# Fitting a nanobody to a DUF1795 protein

How can a binder cover an oily surface that is bordered by charges? The target, a DUF1795 domain-containing protein from Hyphomicrobiales, presents hydrophobic side chains on its strands and helices, with glutamates, aspartates and lysines close by. A nanobody must bury the former while leaving the latter with either water or a partner.

The target sequence, possibly one domain of the protein: MRWISTCVFLTMMGGAAFADDFQSSYIKFSLPSGWTCNIEHTEFVCDPPHLADQPRSAIMILAAKIAGPDDTLTAYVEHLNAVAKAKGPGAMIQAPKYSLINGVNWVDCTIEGSEVKNYKTRYLAVAKNGIAILYTFSAHKDYFDKLAGSAVLAVNTLQTLDDWKK

The starting nanobody: QLQLVESGGGLVQPGGSLRLSCAASGFSFGFRAMAWVRQPHGKGLEYIATISSDGGDTWYSDSVKGRFTISRDNAKNTLYLQMNSLKPEDTAMYYCARLSLFFPREGIDYKGQGTQVTVSS

Folding the sequences together gives this model.
């Protein structure tokens, strides 16, 4: 009986249920255990756990600001289409669409080579509660799919805060 | 701590050349678009050149196009501006700047202390 409980207990304690929390005046969110974040000016700059057999780190950037007049879903779609067009045919991996994530309707787009050559970048953008929020996840195209799912936890757990109004 | 430190300015005669450098630290330089901007004495900031995070896309103002070249070395976290055929009207404080992530790009979110370029006989 101890062996069966130990196996189940080890599986349940294997880190899949744990996350680290991050917070600023504008937003709070969570990432899986082992991610590290630094605040650079107005952005969270986050790296996944580094594995010795991976040749290059991915990066997730989550930024928030007070929303301006150009912070609209339509403007975000138009801008992302222009970025992909400037990169040429084949750069658009996923055209801008609206994705419902944690009850919020985000502009969702993936472009290859927009930020770094041979990298895919997923953009999630929204304006909510007077705050404009931009998520980017960039990774080399050969590793993007491995890591993108864990990075998106930040958006799935994201909450806007009122502290910036005080 | 985020820093942008410019160097390479000075006094030069018309027709001369200078190379400006900007040492970046405290952020992931290779993932950020960058700019050189200048401010002539008593005037506002003027965008001179921008460069994408990988160096593949550049933009120049009409006032410097063909004379100035922006470049970057992401392995050294350094931004450069090669300035050729300098004119008295190029006299200004020159700043290294990090561009905002937001769409459309809404300008500078961090600017260094600057390096003075003076072009006179």
């Amino acid at each position: 009986m101890r062996w069966i409980s130990t196996c189940v207990f080890l599986t349940m304690m294997g880190g899949a249920a744990f996350a680290d929390d991050f917070q600023s005046s504008y937003i709070k969110f969570s990432l899986p255990s082992g991610w590290t974040c630094n605040i650079e000016h107005t952005e969270f700059v986050c790296d996944p756990p580094h594995l010795a057999d991976q040749p290059r780190s991915a990066i997730m950037i989550l930024a928030a600001k007070i929303a301006g007049p150009d912070d609209t879903l339509t403007a975000y779609v138009e801008h992302l289409n222009a970025v992909a067009k400037a990169k040429g045919p084949g750069a658009m991996i996923q055209a801008p669409k609206y994705s419902l994530i944690n009850g919020v309707n985000w502009v969702d787009c993936t472009i290859e080579g927009s930020e770094v050559k041979n990298y895919k970048t997923r953009y999630l953008a929204v304006a909510k509660n007077g705050i404009a929020i931009l998520y980017t996840f960039s990774a080399h195209k050969d590793y993007f799919d491995k890591l993108a799912g864990s990075a998106v936890l930040a958006v799935n757990t994201l909450q806007t805060l009122d502290d910036w109004k005080k | 701590q985020l820093q942008l430190v410019e160097s390479g300015g000075g006094l030069v005669q018309p027709g001369g050349s200078l190379r400006l450098s900007c040492a970046a630290s405290g952020f992931s330089f290779g993932f950020r678009a960058m700019a050189w901007v200048r401010q002539p004495h008593g005037k506002g900031l003027e965008y001179i050149a921008t460069i994408s995070s990988d160096g593949g896309d550049t933009w120049y103002s009409d006032s410097v196009k063909g004379r100035f070249t922006i470049s970057r070395d992401n392995a050294k976290n350094t931004l450069y501006l090669q300035m050729n055929s300098l004119k008295p009207e190029d006299t200004a404080m020159y700043y290294c700047a990090r561009l905002s992530l937001f769409f459309p790009r809404e300008g500078i979110d961090y600017k260094g202390q600057g390096t003075q370029v003076t072009v006179s006989s």

At the start, binder Phe102 lies against the target's strands, while Phe103 reaches toward a helix. Binder Arg32 and Arg98 form salt bridges with target Glu43, and binder Asp57 pairs with target Lys87.

All structures and outcomes here are computed predictions, plausible but untested by experiment. Each candidate is made from, and compared with, the baseline, meaning the best design so far.

## S53A and E106V

What happens when S53A and E106V make two polar side chains nonpolar?

Predicted binding is much stronger, and this candidate becomes the baseline. Binder Ser53 hydrogen-bonds to the backbone of target Glu115, whereas alanine only grazes Glu115 and Val116. Neither residue at binder position 106 makes a steady contact. Elsewhere, binder Pro104 gains contact with target Ala75, Tyr76 and His79. Better seating of that loop may explain the gain, but neither replacement can be credited alone.

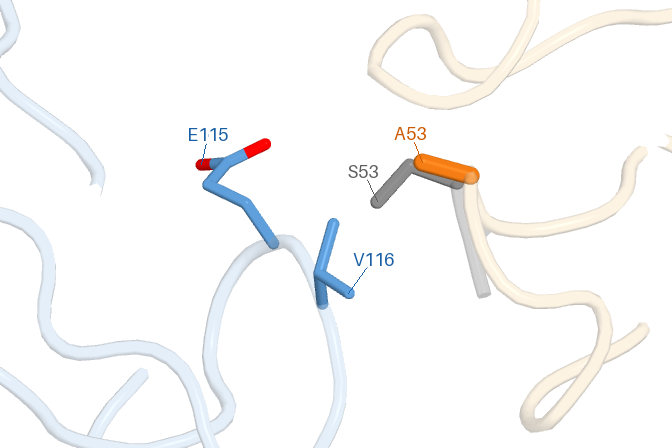
S53A is shown with the old side chain in gray, the new in orange, and target Glu115 and Val116 in blue. Only one of the repeated predictions is pictured each time, with dashes for its possible hydrogen bonds; the description keeps to bonds found in a majority of the models.

## F103S and Y110I

How does the nanobody fare with F103S and Y110I?

It is far less likely to bind, by the model, which cannot place it reliably. In the baseline, binder Phe103 nestles among target Tyr76, His79, Leu80, Tyr123 and Leu134, while binder Tyr110 merely brushes target His41. Serine would leave that largely hydrophobic pocket unfilled, probably the greater loss.

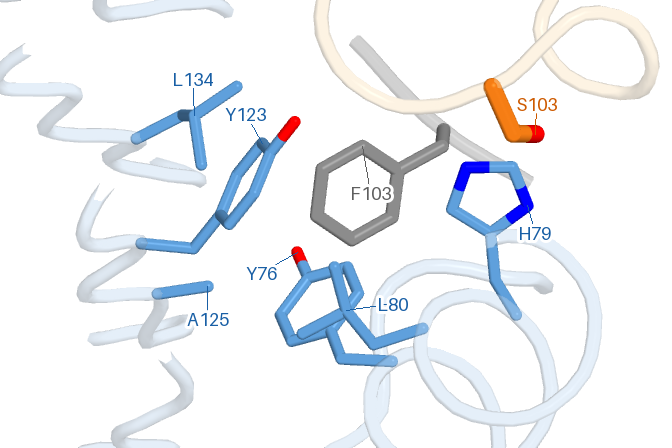
F103S is shown among target Tyr76, His79, Leu80, Tyr123 and Leu134.

## F103R and D109S

What do F103R and D109S, which make the binder more positive, bring about?

The pair is predicted to be very harmful, and no dependable complex emerges. Binder Asp109 contacts target His41 and sits near the like-charged Glu43. Serine could ease that repulsion, but burying arginine's charge in place of binder Phe103 plausibly costs much more.

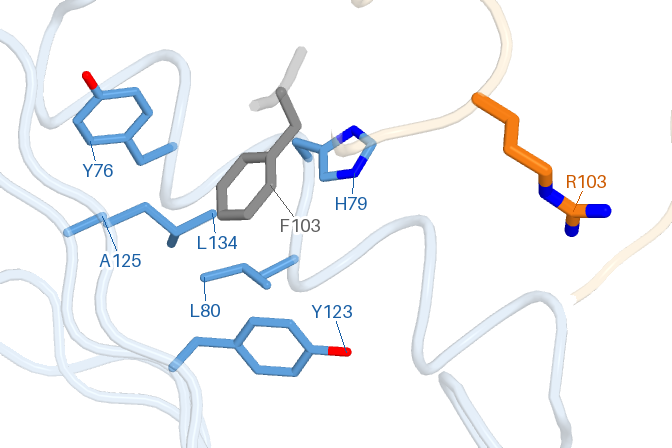
F103R is laid onto the baseline pose beside target Tyr76, His79 and Leu134.

## G30L, F102E and P104H

Where do G30L, F102E and P104H lead?

The modelled interaction gets much weaker, and its geometry becomes uncertain. Binder Phe102 normally covers target Ala63 to Lys65 and Ala132 to Leu134, a mostly nonpolar patch unlikely to welcome glutamate. Histidine may also disturb the fit of binder Pro104 against the helix. Binder Gly30 has only slight contact with target Val116 to lose.

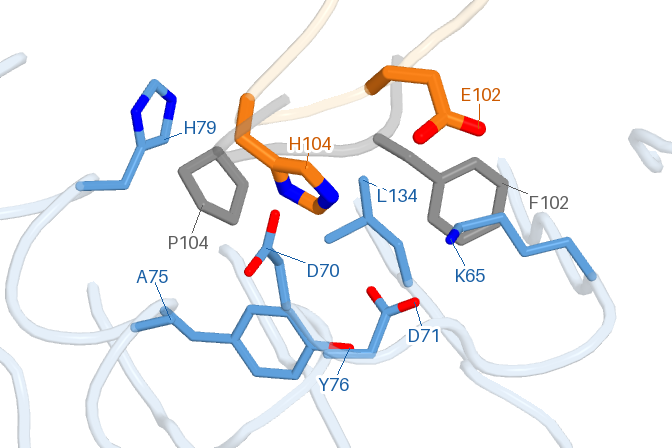
F102E and P104H appear with target Lys65, Asp70, Tyr76, His79 and Leu134.

## R32I, A53G and L101I

What is the effect of combining R32I, A53G and L101I?

Predicted binding is far weaker, with no trustworthy arrangement to inspect. Isoleucine cannot reproduce the salt bridge from binder Arg32 to target Glu43, which is a reasonable suspect. Binder Leu101 rests against target Glu43 and Ile61, and binder Ala53 makes little contact, but the effects of replacing them cannot be separated here.

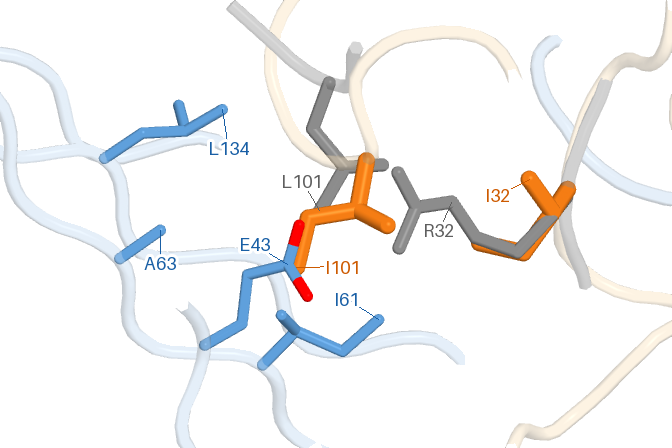
L101I and R32I are overlaid on the baseline pose near target Glu43, Ile61, Ala63 and Leu134.

## R98I and D109S

What if R98I and D109S remove a positive and a negative charge together?

The candidate is much less likely to bind, by the model. Binder Ser109 keeps the backbone hydrogen bond to target His41, but binder Ile98 finds no lasting contact where arginine pairs with target Glu43. Binder Pro104 also leaves target His79. The missing salt bridge seems the likeliest cause.

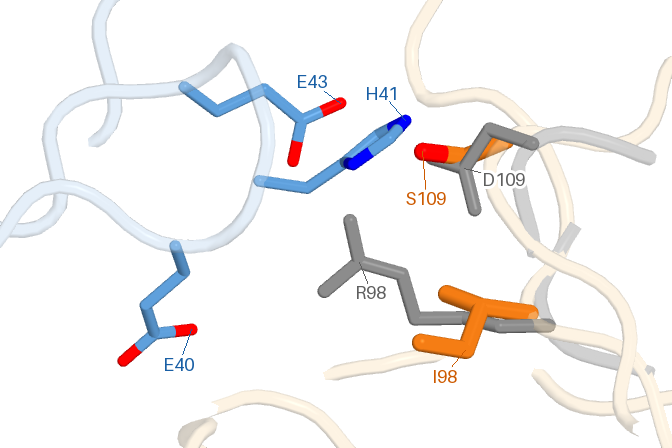
D109S and R98I are drawn with target Glu40, His41 and Glu43.

## A53H and F103Y

How does the site respond to the larger side chains of A53H and F103Y?

They are predicted to be strongly harmful, leaving the binder's position unresolved. Tyrosine adds only a hydroxyl to binder Phe103, but the pocket may lack room or a partner for it. Alternatively, histidine may crowd target Glu115 and Val116, which binder Ala53 just reaches.

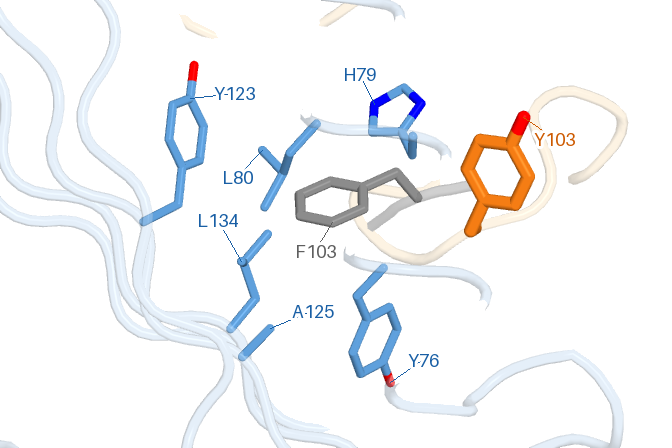
F103Y appears among target Tyr76, His79, Leu80, Tyr123 and Leu134.

## L101P, R105P and V106T

What comes of placing L101P, R105P and V106T in the long binding loop?

The modelled interaction gets far weaker. Binder Pro101 still meets target Glu43 but loses Ile61. Binder Arg105, paired with target Glu115 at the start and Asp70 in the baseline, gives way to a proline without a steady partner. Binder Thr106 only skims target Lys65.

Binder Arg98 gains a salt bridge to target Glu40, but binder Ser28 and Leu2 lose their hold on target Glu40 and His41, respectively. Proline restricts the backbone, so a reshaped loop could underlie these scattered changes.

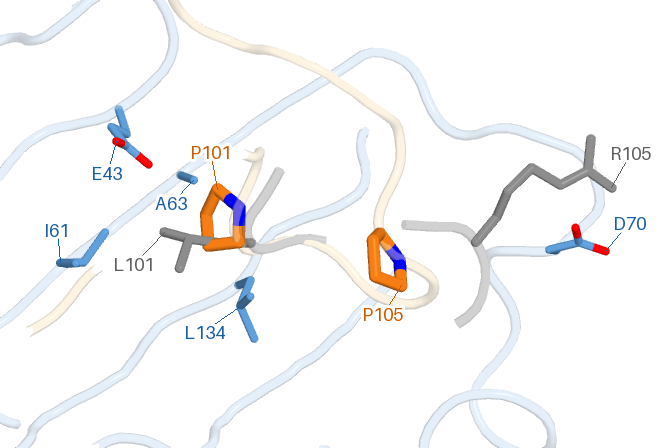
L101P and R105P are shown with target Glu43, Ile61 and Asp70.

## R98Y and P104W

What do the aromatic replacements R98Y and P104W do?

Predicted binding is much weaker, and the model settles on no convincing fit. Tyrosine lacks the charge that binder Arg98 offers target Glu43. Tryptophan may also be too bulky where binder Pro104 tucks against target Asp70, Ala75, Tyr76 and His79.

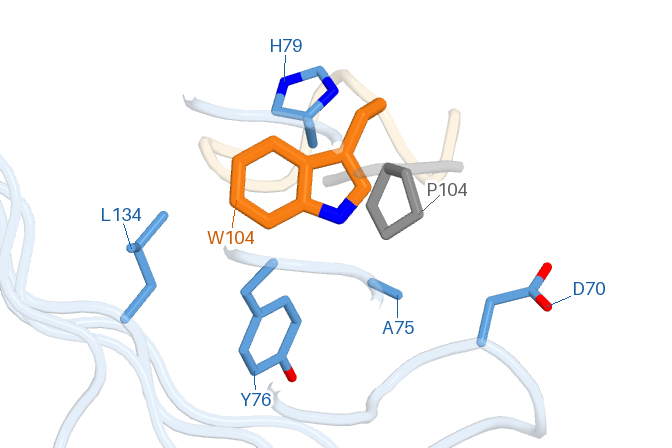
P104W is drawn beside target Asp70, Ala75, Tyr76 and His79.

## R32H and D54I

How do R32H and D54I affect the design?

They make it far less likely to bind, by the model, and its placement is unreliable. Histidine is shorter than binder Arg32 and mostly neutral, so probably a poor partner for target Glu43. Isoleucine's side chain cannot accept a hydrogen bond, endangering the link from binder Asp54 to the backbone of target Lys117.

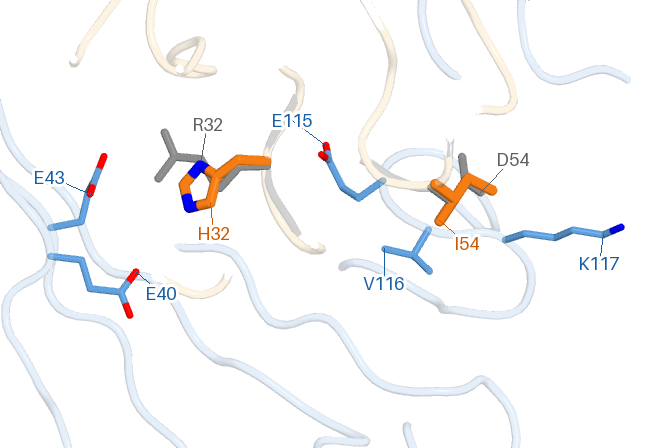
D54I and R32H are laid onto the baseline pose near target Glu40, Glu43, Val116 and Lys117.

## G26K, L101G and F102K

What follows from G26K, L101G and F102K?

The set is predicted to be very harmful, and yields no credible bound structure. Glycine removes the side chain that binder Leu101 sets against target Ile61, while lysine brings charge to the nonpolar patch beneath binder Phe102, near target Lys65. Both seem more consequential than changing binder Gly26, which scarcely reaches target Glu40.

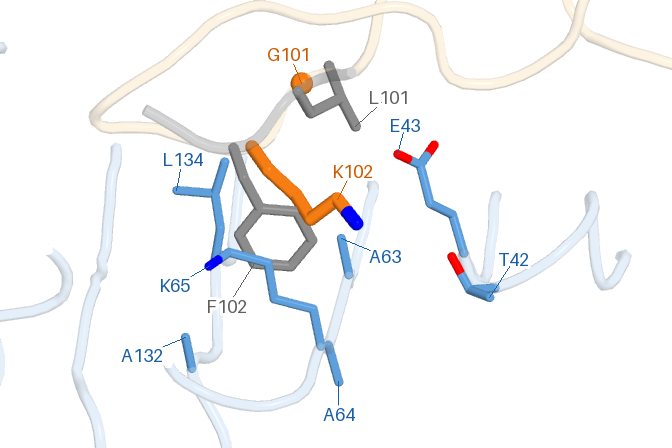
F102K and L101G appear with target Glu43, Ala63, Lys65 and Leu134.

## D57E and R105V

What changes with D57E and R105V?

Predicted binding is about the same, so the baseline stays. Binder Glu57 preserves aspartate's salt bridge to target Lys87. Binder Val105 leans against target Asp70 without arginine's charge pairing, suggesting that this particular salt bridge is dispensable.

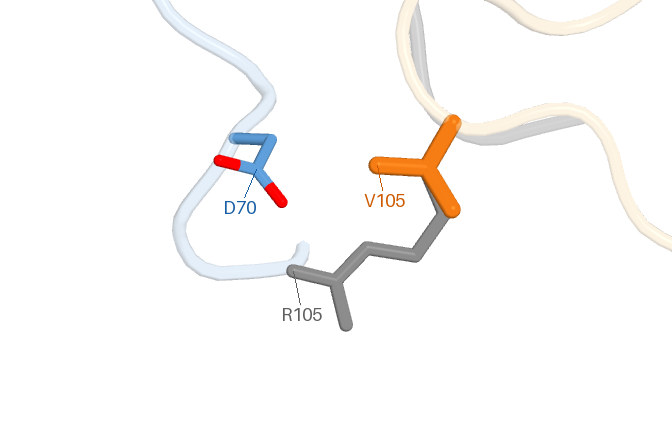
R105V is shown next to target Asp70.

## D54S, F102Y and F103E

How does a candidate with D54S, F102Y and F103E compare?

The modelled interaction gets much weaker, with no clear binding orientation. Putting glutamate's charge into the pocket of binder Phe103 is the most obvious liability. The added hydroxyl at binder position 102 could also contribute, as could shortening binder Asp54, which contacts target Val116 and Lys117.

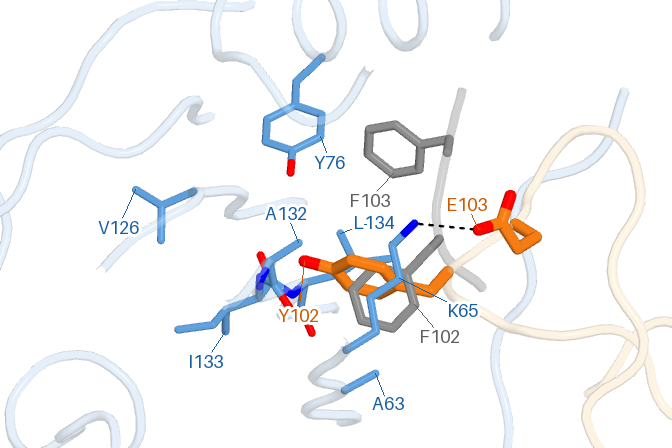
F102Y and F103E are drawn with target Ala63, Lys65, Tyr76 and Leu134.

## F27T, D57S and R98G

What results when F27T, D57S and R98G shrink three side chains?

Predicted binding is far weaker. Binder Phe27 rests on target Glu40, whereas threonine hydrogen-bonds to target Glu40 and Arg56, and binder Ser28 and Tyr110 also gain contacts. However, the salt bridges from binder Asp57 to target Lys87 and from binder Arg98 to target Glu43 vanish, and binder Pro104 slips off target Ala75 and Tyr76. The new contacts apparently fail to compensate.

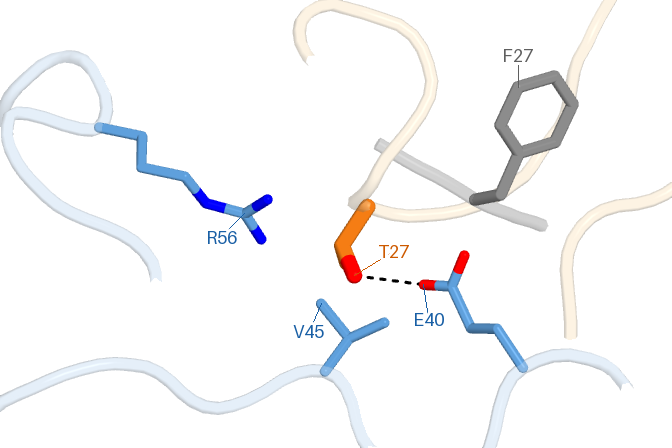
F27T appears beside target Glu40, Val45 and Arg56.

## F27W and D109I

What does the model make of F27W and D109I?

They are predicted to be helpful, and both enter the baseline. Where binder Phe27 meets target Glu40, the larger tryptophan spreads across target Val45, Cys46, Asp47, Arg56 and Ile59. Binder Ile109 gives up the backbone hydrogen bond to target His41 but lies against Glu43 without aspartate's repelling charge.

Meanwhile, binder Arg98 switches from target Glu43 to Glu40, and binder Arg32 gains contact with target Ile61. Broader burial and reduced repulsion may both contribute.

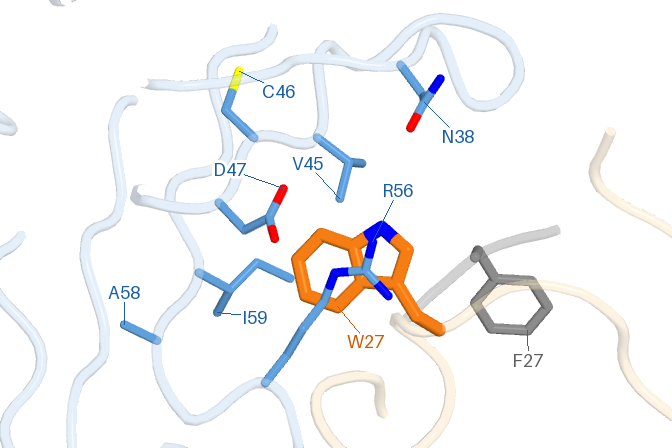
F27W is shown, with the old binder laid onto the new pose, near target Val45, Asp47, Arg56 and Ile59.

## L101I, R105S and G107E

How do the loop replacements L101I, R105S and G107E turn out?

The modelled interaction gets stronger, and all three are carried forward. Binder Ile101 keeps leucine's contact with target Ile61, adds Ala63 and Leu134, and hydrogen-bonds through its backbone to target Glu43. Binder Ser105 holds target Asp70 by a hydrogen bond instead of a salt bridge.

Binder Glu107 pairs with target Lys65, where glycine has no steady contact, and binder Ser100 gains a hydrogen bond to target Glu43. Closer packing and matched charges are plausible causes, though their shares are unknown.

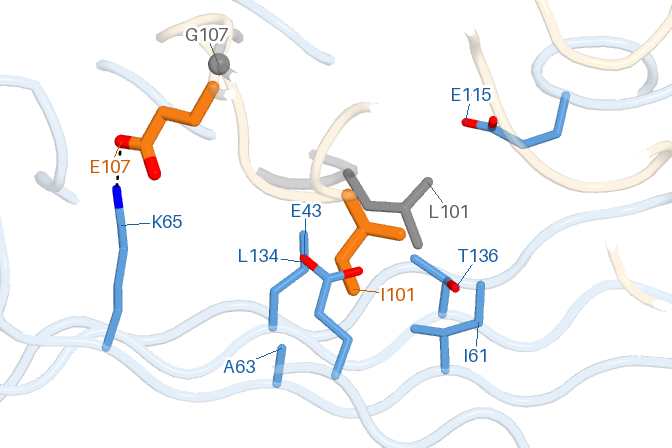
L101I and G107E are drawn with target Glu43, Ile61, Ala63, Lys65 and Leu134.

## E107D and Y110F

What difference do E107D and Y110F make?

They are predicted to be harmless but bring no clear gain, so neither is kept. Binder Asp107 still forms the salt bridge to target Lys65, and binder Phe110 meets target His41 as tyrosine does. The acid's length and the ring's hydroxyl appear to matter little.

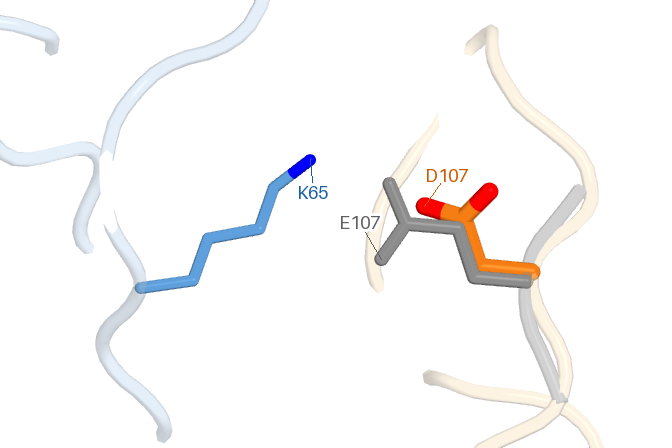
E107D is shown beside target Lys65.

## W27K and F31I

What happens with W27K and F31I?

The candidate is much less likely to bind, by the model. Binder Lys27 forms a salt bridge with target Asp47 and a backbone hydrogen bond to Glu40, but loses tryptophan's contacts with target Cys46, Arg56 and Ile59. Binder Ile31 keeps target Ile59 while trading Tyr119 for Ile61 and Val116.

Although binder Ser28 and Arg98 gain contacts, binder Arg32 loses a salt bridge to target Glu40, and binder Ser100 its hydrogen bond to target Glu43. Lost aromatic coverage may outweigh the gains.

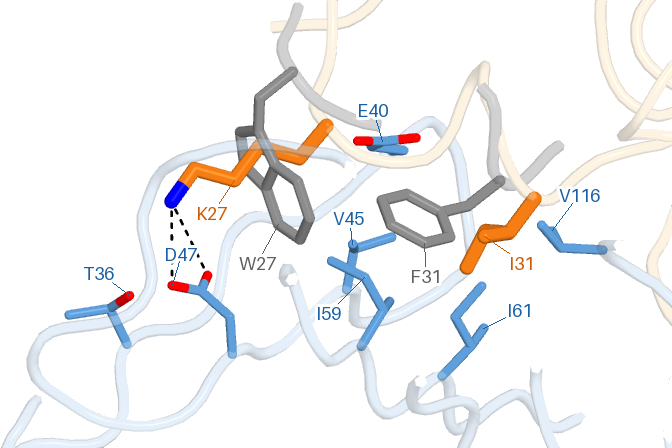
W27K and F31I appear with target Glu40, Val45, Asp47, Ile59 and Ile61.

## The resulting design

The best design carries F27W, S53A, L101I, R105S, E106V, G107E and D109I. Its predicted binding is much stronger than the starting nanobody's, and its interface is modelled with confidence.

Its sequence: QLQLVESGGGLVQPGGSLRLSCAASGWSFGFRAMAWVRQPHGKGLEYIATISADGGDTWYSDSVKGRFTISRDNAKNTLYLQMNSLKPEDTAMYYCARLSIFFPSVEIIYKGQGTQVTVSS

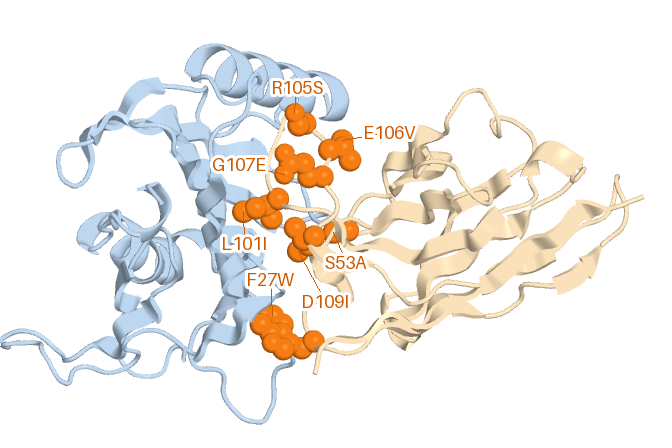
The whole complex shows the target in pale blue and the binder in pale orange, with side chains that differ from the start as orange spheres.

## What does this target want from a binder?

The predictions favor a hydrophobic center, with binder Ile101 and Phe102 on the strands, Phe103 in the pocket beside the helix, and compact Pro104 next to it. Binder Trp27 and Phe31 extend the aromatic coverage around target Ile59.

Around that center, they favor complementary polar groups: binder Arg32 and Arg98 facing the acidic patch of target Glu40 and Glu43, acids at binder positions 57 and 107 facing target Lys87 and Lys65, and binder Asp54 at the backbone of target Lys117. Binder position 105 accepts arginine, valine or serine, and the favored design has nonpolar residues at 53, 106 and 109.

Because every candidate combines replacements, these assignments remain inferences. On that footing, the predictions argue against polar or charged residues at binder positions 102 and 103, removing Arg32 or Arg98, glycine or proline at 101, and bulky rings at 104.